User: How does an antibody grip a surface where charged side chains crowd around small nonpolar patches and exposed backbone? That is the problem on this prokaryotic metallothionein, a bacterial metal-binding protein.

The target sequence is: MPQCDQCGNDYANLMTIEKNGQRYGFDCFECAIEKMAPRCAVCSTRVIGHGMETDDAIYCCDHCARRAGADARA

The starting antibody Fv is: VH: QVQLVESGAEVKKPGSSVKVSCKASGGLSNIPLVSWVRQAPGQGPEWMGGISTDLQKPKYAPKFQGRVTITADDFAGTVYMELSSLRSEDTAMYYCAKLQYLGDDLVLDVWGKGTTVTVSS VL: QSVLTQPPSVSAAPGQKVTISCSGSSSNIGAYPVSWYQQLPGTAPKLLIYDNNKRPSGIPDRFSGSKSGTSATLGITGLQTGDEADYYCGTEEKNIRFSVVFGGGTKLTVL

Reply: It has to suit both shape and charge. At the start, heavy CDR-H1 lies by target Arg39 and Ala41, CDR-H2 by Pro38 and Ile58, CDR-H3 by Val42 and Arg67, and light CDR-L3 by Asp56. Numbering is sequential along each chain. Every structure and binding outcome here comes from computation, not experiment. Each design is compared with the parent, the best one so far.

User: Are heavy Leu33Ile and Asp104Arg together likely to hurt the interaction?

Reply: Yes, they likely hurt it, so the parent stays. In CDR-H1, Leu33 rests against target Ala41, which isoleucine only grazes. In CDR-H3, Asp104 forms a salt bridge with target Arg67, which a second arginine cannot do. Either loss could be responsible.

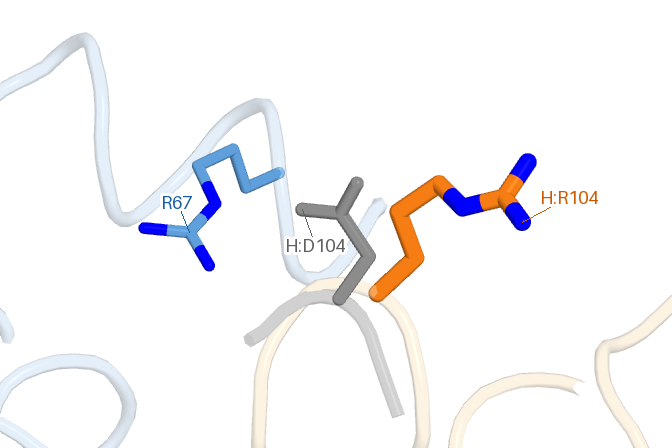
Heavy Asp104Arg near target Arg67, with the old side chain gray, the new one orange and target residues blue. The close-ups each come from a single predicted structure, whose polar contacts are dashed; the text counts only contacts that most of the models share.

User: Is heavy Asp54Ala predicted to strengthen or weaken binding?

Reply: It is predicted to strengthen it, and this design becomes the parent. Both side chains at this CDR-H2 position touch target Pro38. A carboxylate is costly to bury against a nonpolar ring, so removing it may be what helps. Heavy Ser29 and Gln100 also gain hydrogen bonds to target Arg46 and Ser44, respectively.

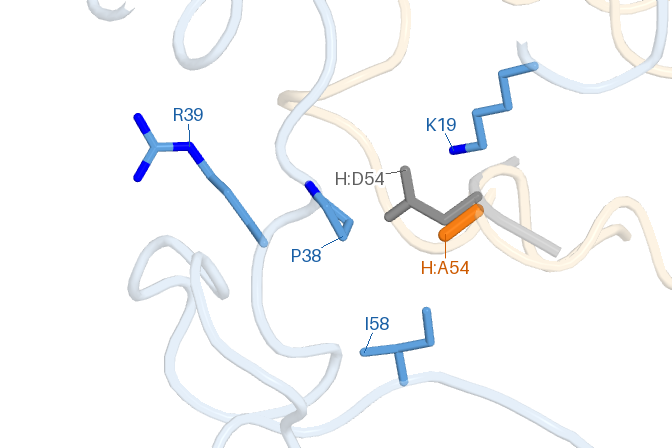
Heavy Asp54Ala with target Lys19, Pro38, Arg39 and Ile58.

User: Any binding benefit from heavy Gly103Gln?

Reply: No predicted benefit or harm, and the parent stays. This CDR-H3 residue hydrogen-bonds to target Arg67 through its backbone, which glutamine does just as glycine does.

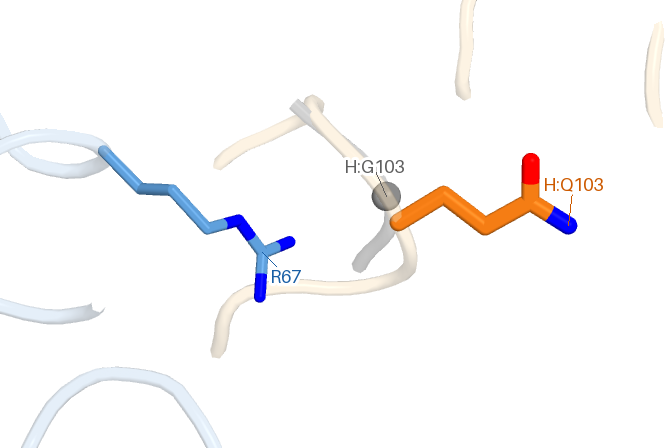
Heavy Gly103Gln beside target Arg67.

User: If we swap in heavy Ser29His, does the binder hold on any differently?

Reply: Yes, it is predicted to lose some hold, so serine stays. In CDR-H1, Ser29 touches target Met36 and hydrogen-bonds to Arg46 and the backbone of Glu34 and Arg39. Histidine keeps only the Glu34 bond, adding contact with Lys35 and its backbone. Heavy Asn30 also loses target Arg46, and heavy Ala54 loses Pro38, suggesting that the larger ring disturbs how the loops sit.

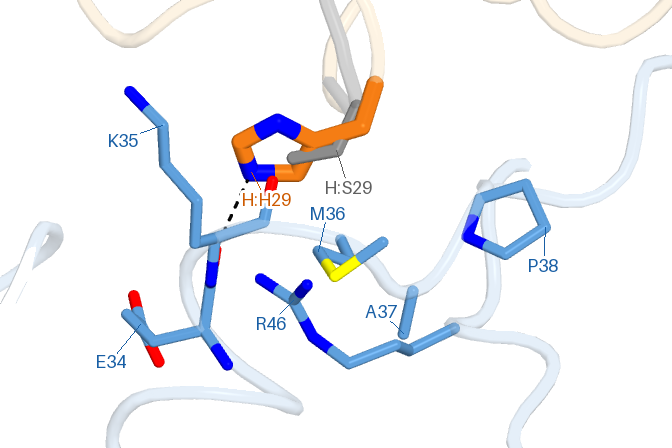
Heavy Ser29His with target Glu34 through Pro38 and Arg46.

User: Does heavy Ser52Tyr strengthen or weaken the complex?

Reply: It strengthens the modelled complex and is carried forward. From CDR-H2, serine scarcely reaches target Asp56 and Ala57. Tyrosine lies against target Ala41, Ala57 and Ile58 and hydrogen-bonds to the backbone of Arg39 and Ile58. A ring with a polar tip seems well suited to a nonpolar patch edged by exposed backbone. The gain comes even though heavy Ser29 and Asn30 lose their bonds to target Arg46.

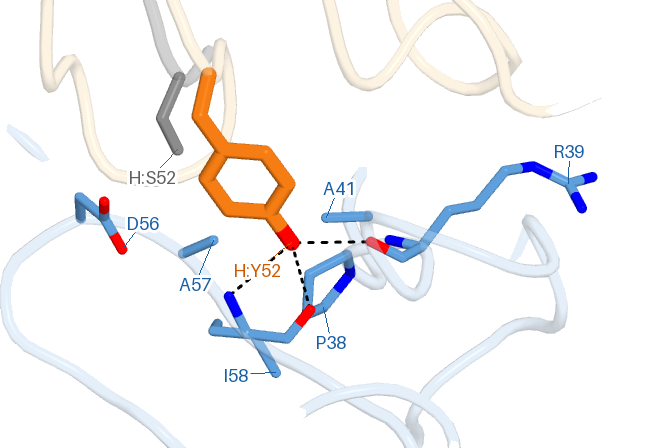
Heavy Ser52Tyr with target Pro38, Arg39, Ala41, Asp56, Ala57 and Ile58.

User: Could heavy Tyr52Leu cost the binder some of its grip?

Reply: Yes, the predicted grip loosens sharply, and tyrosine stays. Leucine touches only target Asp56, giving up tyrosine's nonpolar contacts and backbone hydrogen bonds. Heavy Leu33 also loses target Ala41. Being hydrophobic is apparently not enough here, though this mutation cannot separate the value of the ring from that of the hydroxyl.

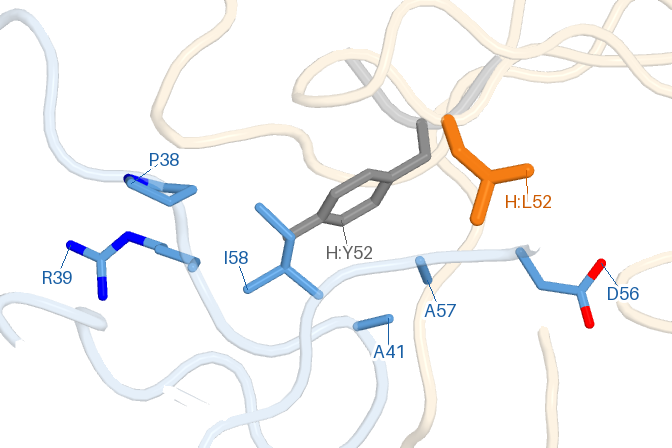
Heavy Tyr52Leu with target Pro38, Arg39, Ala41, Asp56, Ala57 and Ile58.

User: Is heavy Pro32Ala likely to hurt the interaction?

Reply: No, it probably stays the same, as does the parent. This CDR-H1 proline leans on target Arg39, while alanine merely brushes Arg39, Cys40 and Ala41. Heavy Leu33 and Tyr101 lose target Ala41, and heavy Asn30 regains Arg46. The contacts alone don't explain why the result is even.

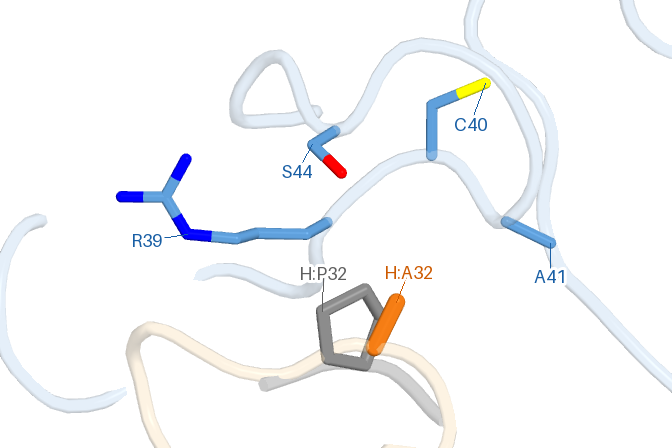
Heavy Pro32Ala with target Arg39, Cys40, Ala41 and Ser44.

User: Are heavy Tyr101Arg and light Arg97Glu together predicted to strengthen or weaken binding?

Reply: They are predicted to weaken it greatly, and neither is kept. In CDR-H3, Tyr101 covers target Ala41 and Val42, but arginine retains only Val42. In CDR-L3, Arg97 forms a salt bridge with target Asp56 and hydrogen-bonds to the backbone of Ala68 and Gly69. Glutamate trades these for a bond to Tyr59 and puts negative charge close to Asp56. Repulsion and lost packing are both plausible causes, and this design cannot separate them.

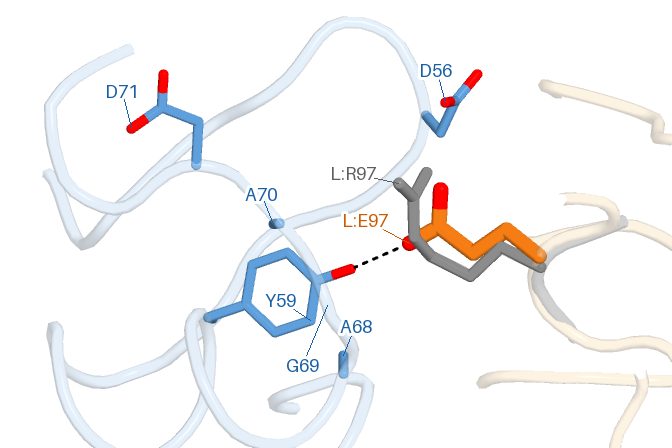
Light Arg97Glu with target Asp56, Tyr59 and Ala68 through Asp71.

User: Does heavy Gly103Phe bring any binding benefit?

Reply: The prediction shows neither benefit nor harm, so glycine stays. In the current parent, this position has no consistent contact with the target, and phenylalanine finds none either. Neighboring heavy Asp104 settles against target Arg67, to no evident effect.

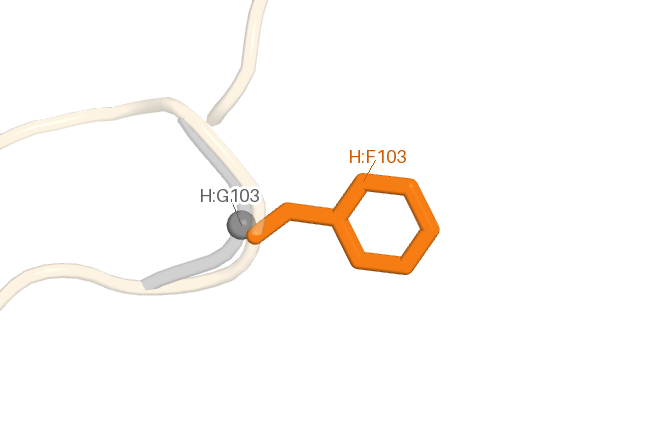
Heavy Gly103Phe, with no target residue close enough to be drawn.

User: With heavy Gly103Ser, does the binder hold on any differently?

Reply: Not really; the modelled hold is as before, and the parent stays. Serine also makes no lasting contact, and heavy Asp104 again meets target Arg67. With glutamine, phenylalanine and serine all neutral, this side chain seems to lie outside the working interface.

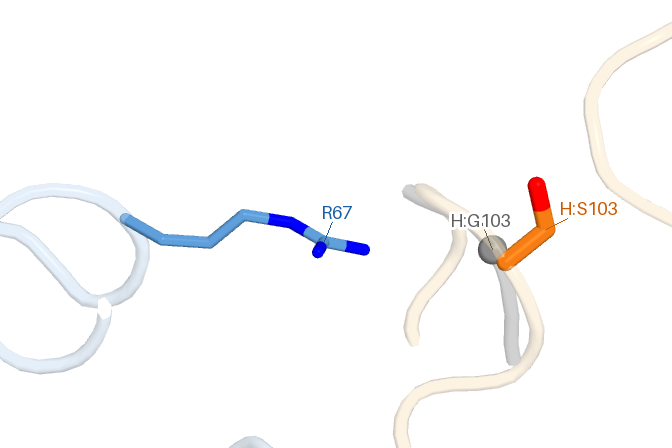
Heavy Gly103Ser near target Arg67.

User: Does light Arg97Leu strengthen or weaken the complex?

Reply: It is predicted to do neither, so arginine remains. Leucine still lies against target Asp56 and Ala68, but loses the salt bridge, the backbone hydrogen bonds and contact with Ala70. Those polar bonds may barely repay the cost of shedding water. This suggests that losing the salt bridge does not by itself explain the large drop in the design carrying light Glu97.

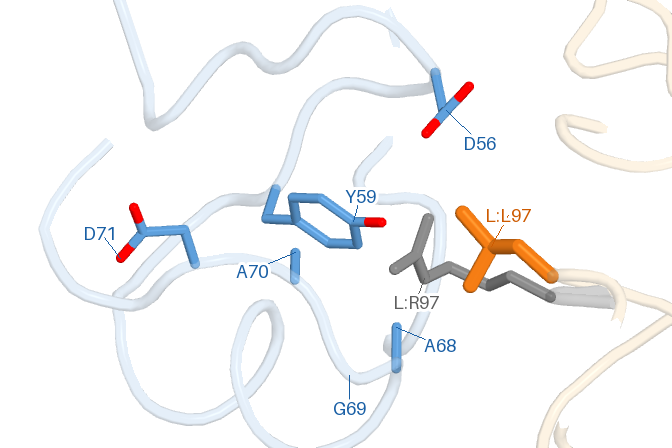
Light Arg97Leu with target Asp56, Tyr59 and Ala68 through Asp71.

User: Could heavy Asn30Thr cost any grip?

Reply: No, the expected grip stays as before, and the parent is unchanged. Asn30 in CDR-H1 hydrogen-bonds to target Arg39, which threonine hardly reaches. That bond seems to be worth little.

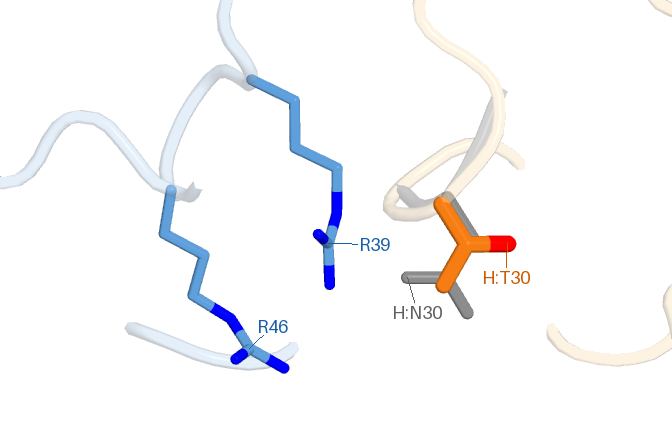
Heavy Asn30Thr near target Arg39 and Arg46.

User: Is heavy Tyr101Phe likely to hurt the interaction?

Reply: No, it probably stays the same, and tyrosine is retained. Phenylalanine keeps the contacts with target Ala41 and Val42 and adds Arg67. The hydroxyl appears dispensable, as expected for a ring covering nonpolar side chains.

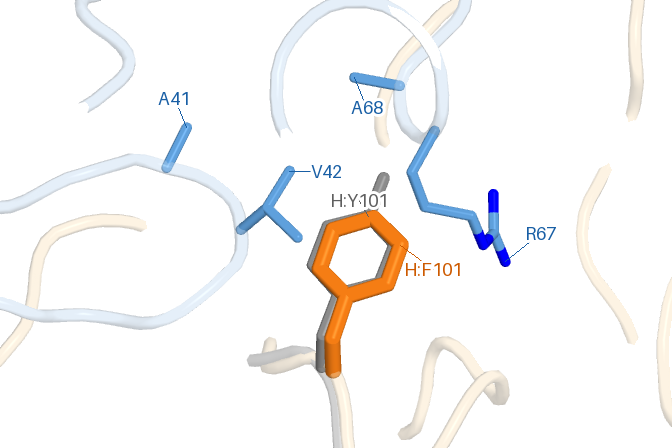
Heavy Tyr101Phe with target Ala41, Val42, Arg67 and Ala68.

User: Is heavy Asn30Asp predicted to strengthen or weaken binding?

Reply: Neither; predicted binding stays about the same, so asparagine stays. Aspartate replaces the hydrogen bond to target Arg39 with salt bridges to Arg39 and Arg46. Water may compete well for these charges, which would also explain why threonine costs nothing.

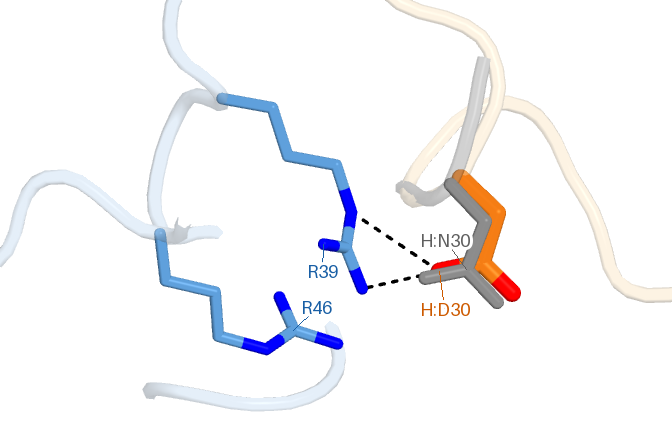
Heavy Asn30Asp near target Arg39 and Arg46.

User: Any binding benefit from heavy Ala54Trp together with Gln56Arg?

Reply: Yes, a predicted benefit, and both CDR-H2 mutations are kept. Alanine touches only target Pro38. Tryptophan spreads across Lys19, Pro38 and Ile58, hydrogen-bonds to the Met36 backbone, and bonds to Lys19 through its own backbone. Arginine rests against target Asn20, which glutamine only skims. The indole's broader coverage is an appealing explanation, but neither mutation appears alone, so the credit belongs to the pair.

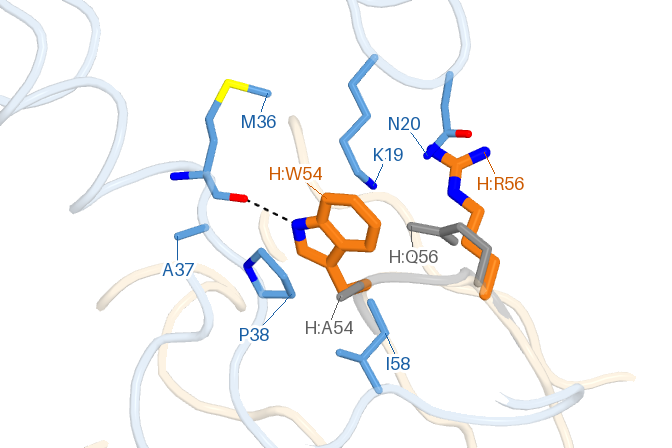
Heavy Ala54Trp and Gln56Arg with target Lys19, Asn20, Met36, Ala37, Pro38 and Ile58.

User: Which design comes out best overall?

Reply: The one carrying heavy Ser52Tyr, Asp54Trp and Gln56Arg, all in CDR-H2. It is predicted to bind far better than the start, with a confidently modelled interface.

Its sequence is: VH: QVQLVESGAEVKKPGSSVKVSCKASGGLSNIPLVSWVRQAPGQGPEWMGGIYTWLRKPKYAPKFQGRVTITADDFAGTVYMELSSLRSEDTAMYYCAKLQYLGDDLVLDVWGKGTTVTVSS VL: QSVLTQPPSVSAAPGQKVTISCSGSSSNIGAYPVSWYQQLPGTAPKLLIYDNNKRPSGIPDRFSGSKSGTSATLGITGLQTGDEADYYCGTEEKNIRFSVVFGGGTKLTVL

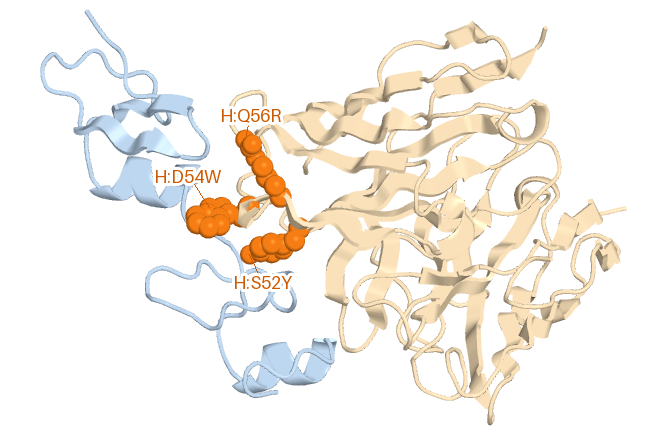
The final complex, with the target pale blue, the binder pale orange and side chains that differ from the start as orange spheres.

User: So what does this target want from a binder?

Reply: The predictions favor covering target Pro38, Ala41, Ala57 and Ile58 while hydrogen-bonding to the nearby backbone. The clearest case is tyrosine at heavy 52, where serine and leucine both do worse. At heavy 54 they prefer alanine to aspartate, and better still tryptophan paired with arginine at heavy 56.

Around that core, they favor small serine over histidine at heavy 29 and accept either tyrosine or phenylalanine at heavy 101, over target Ala41 and Val42. Heavy 30, 32 and 103 tolerate the mutations tried, and light 97 accepts arginine or leucine, so a salt bridge gained or lost need not change predicted binding.

They disfavor the designs that bring like charges together, with arginine at heavy 104 near target Arg67 or glutamate at light 97 near target Asp56. Each also weakens contact with target Ala41, through heavy Leu33Ile or Tyr101Arg, so the cautious reading is to avoid the like charges and keep that nonpolar patch covered.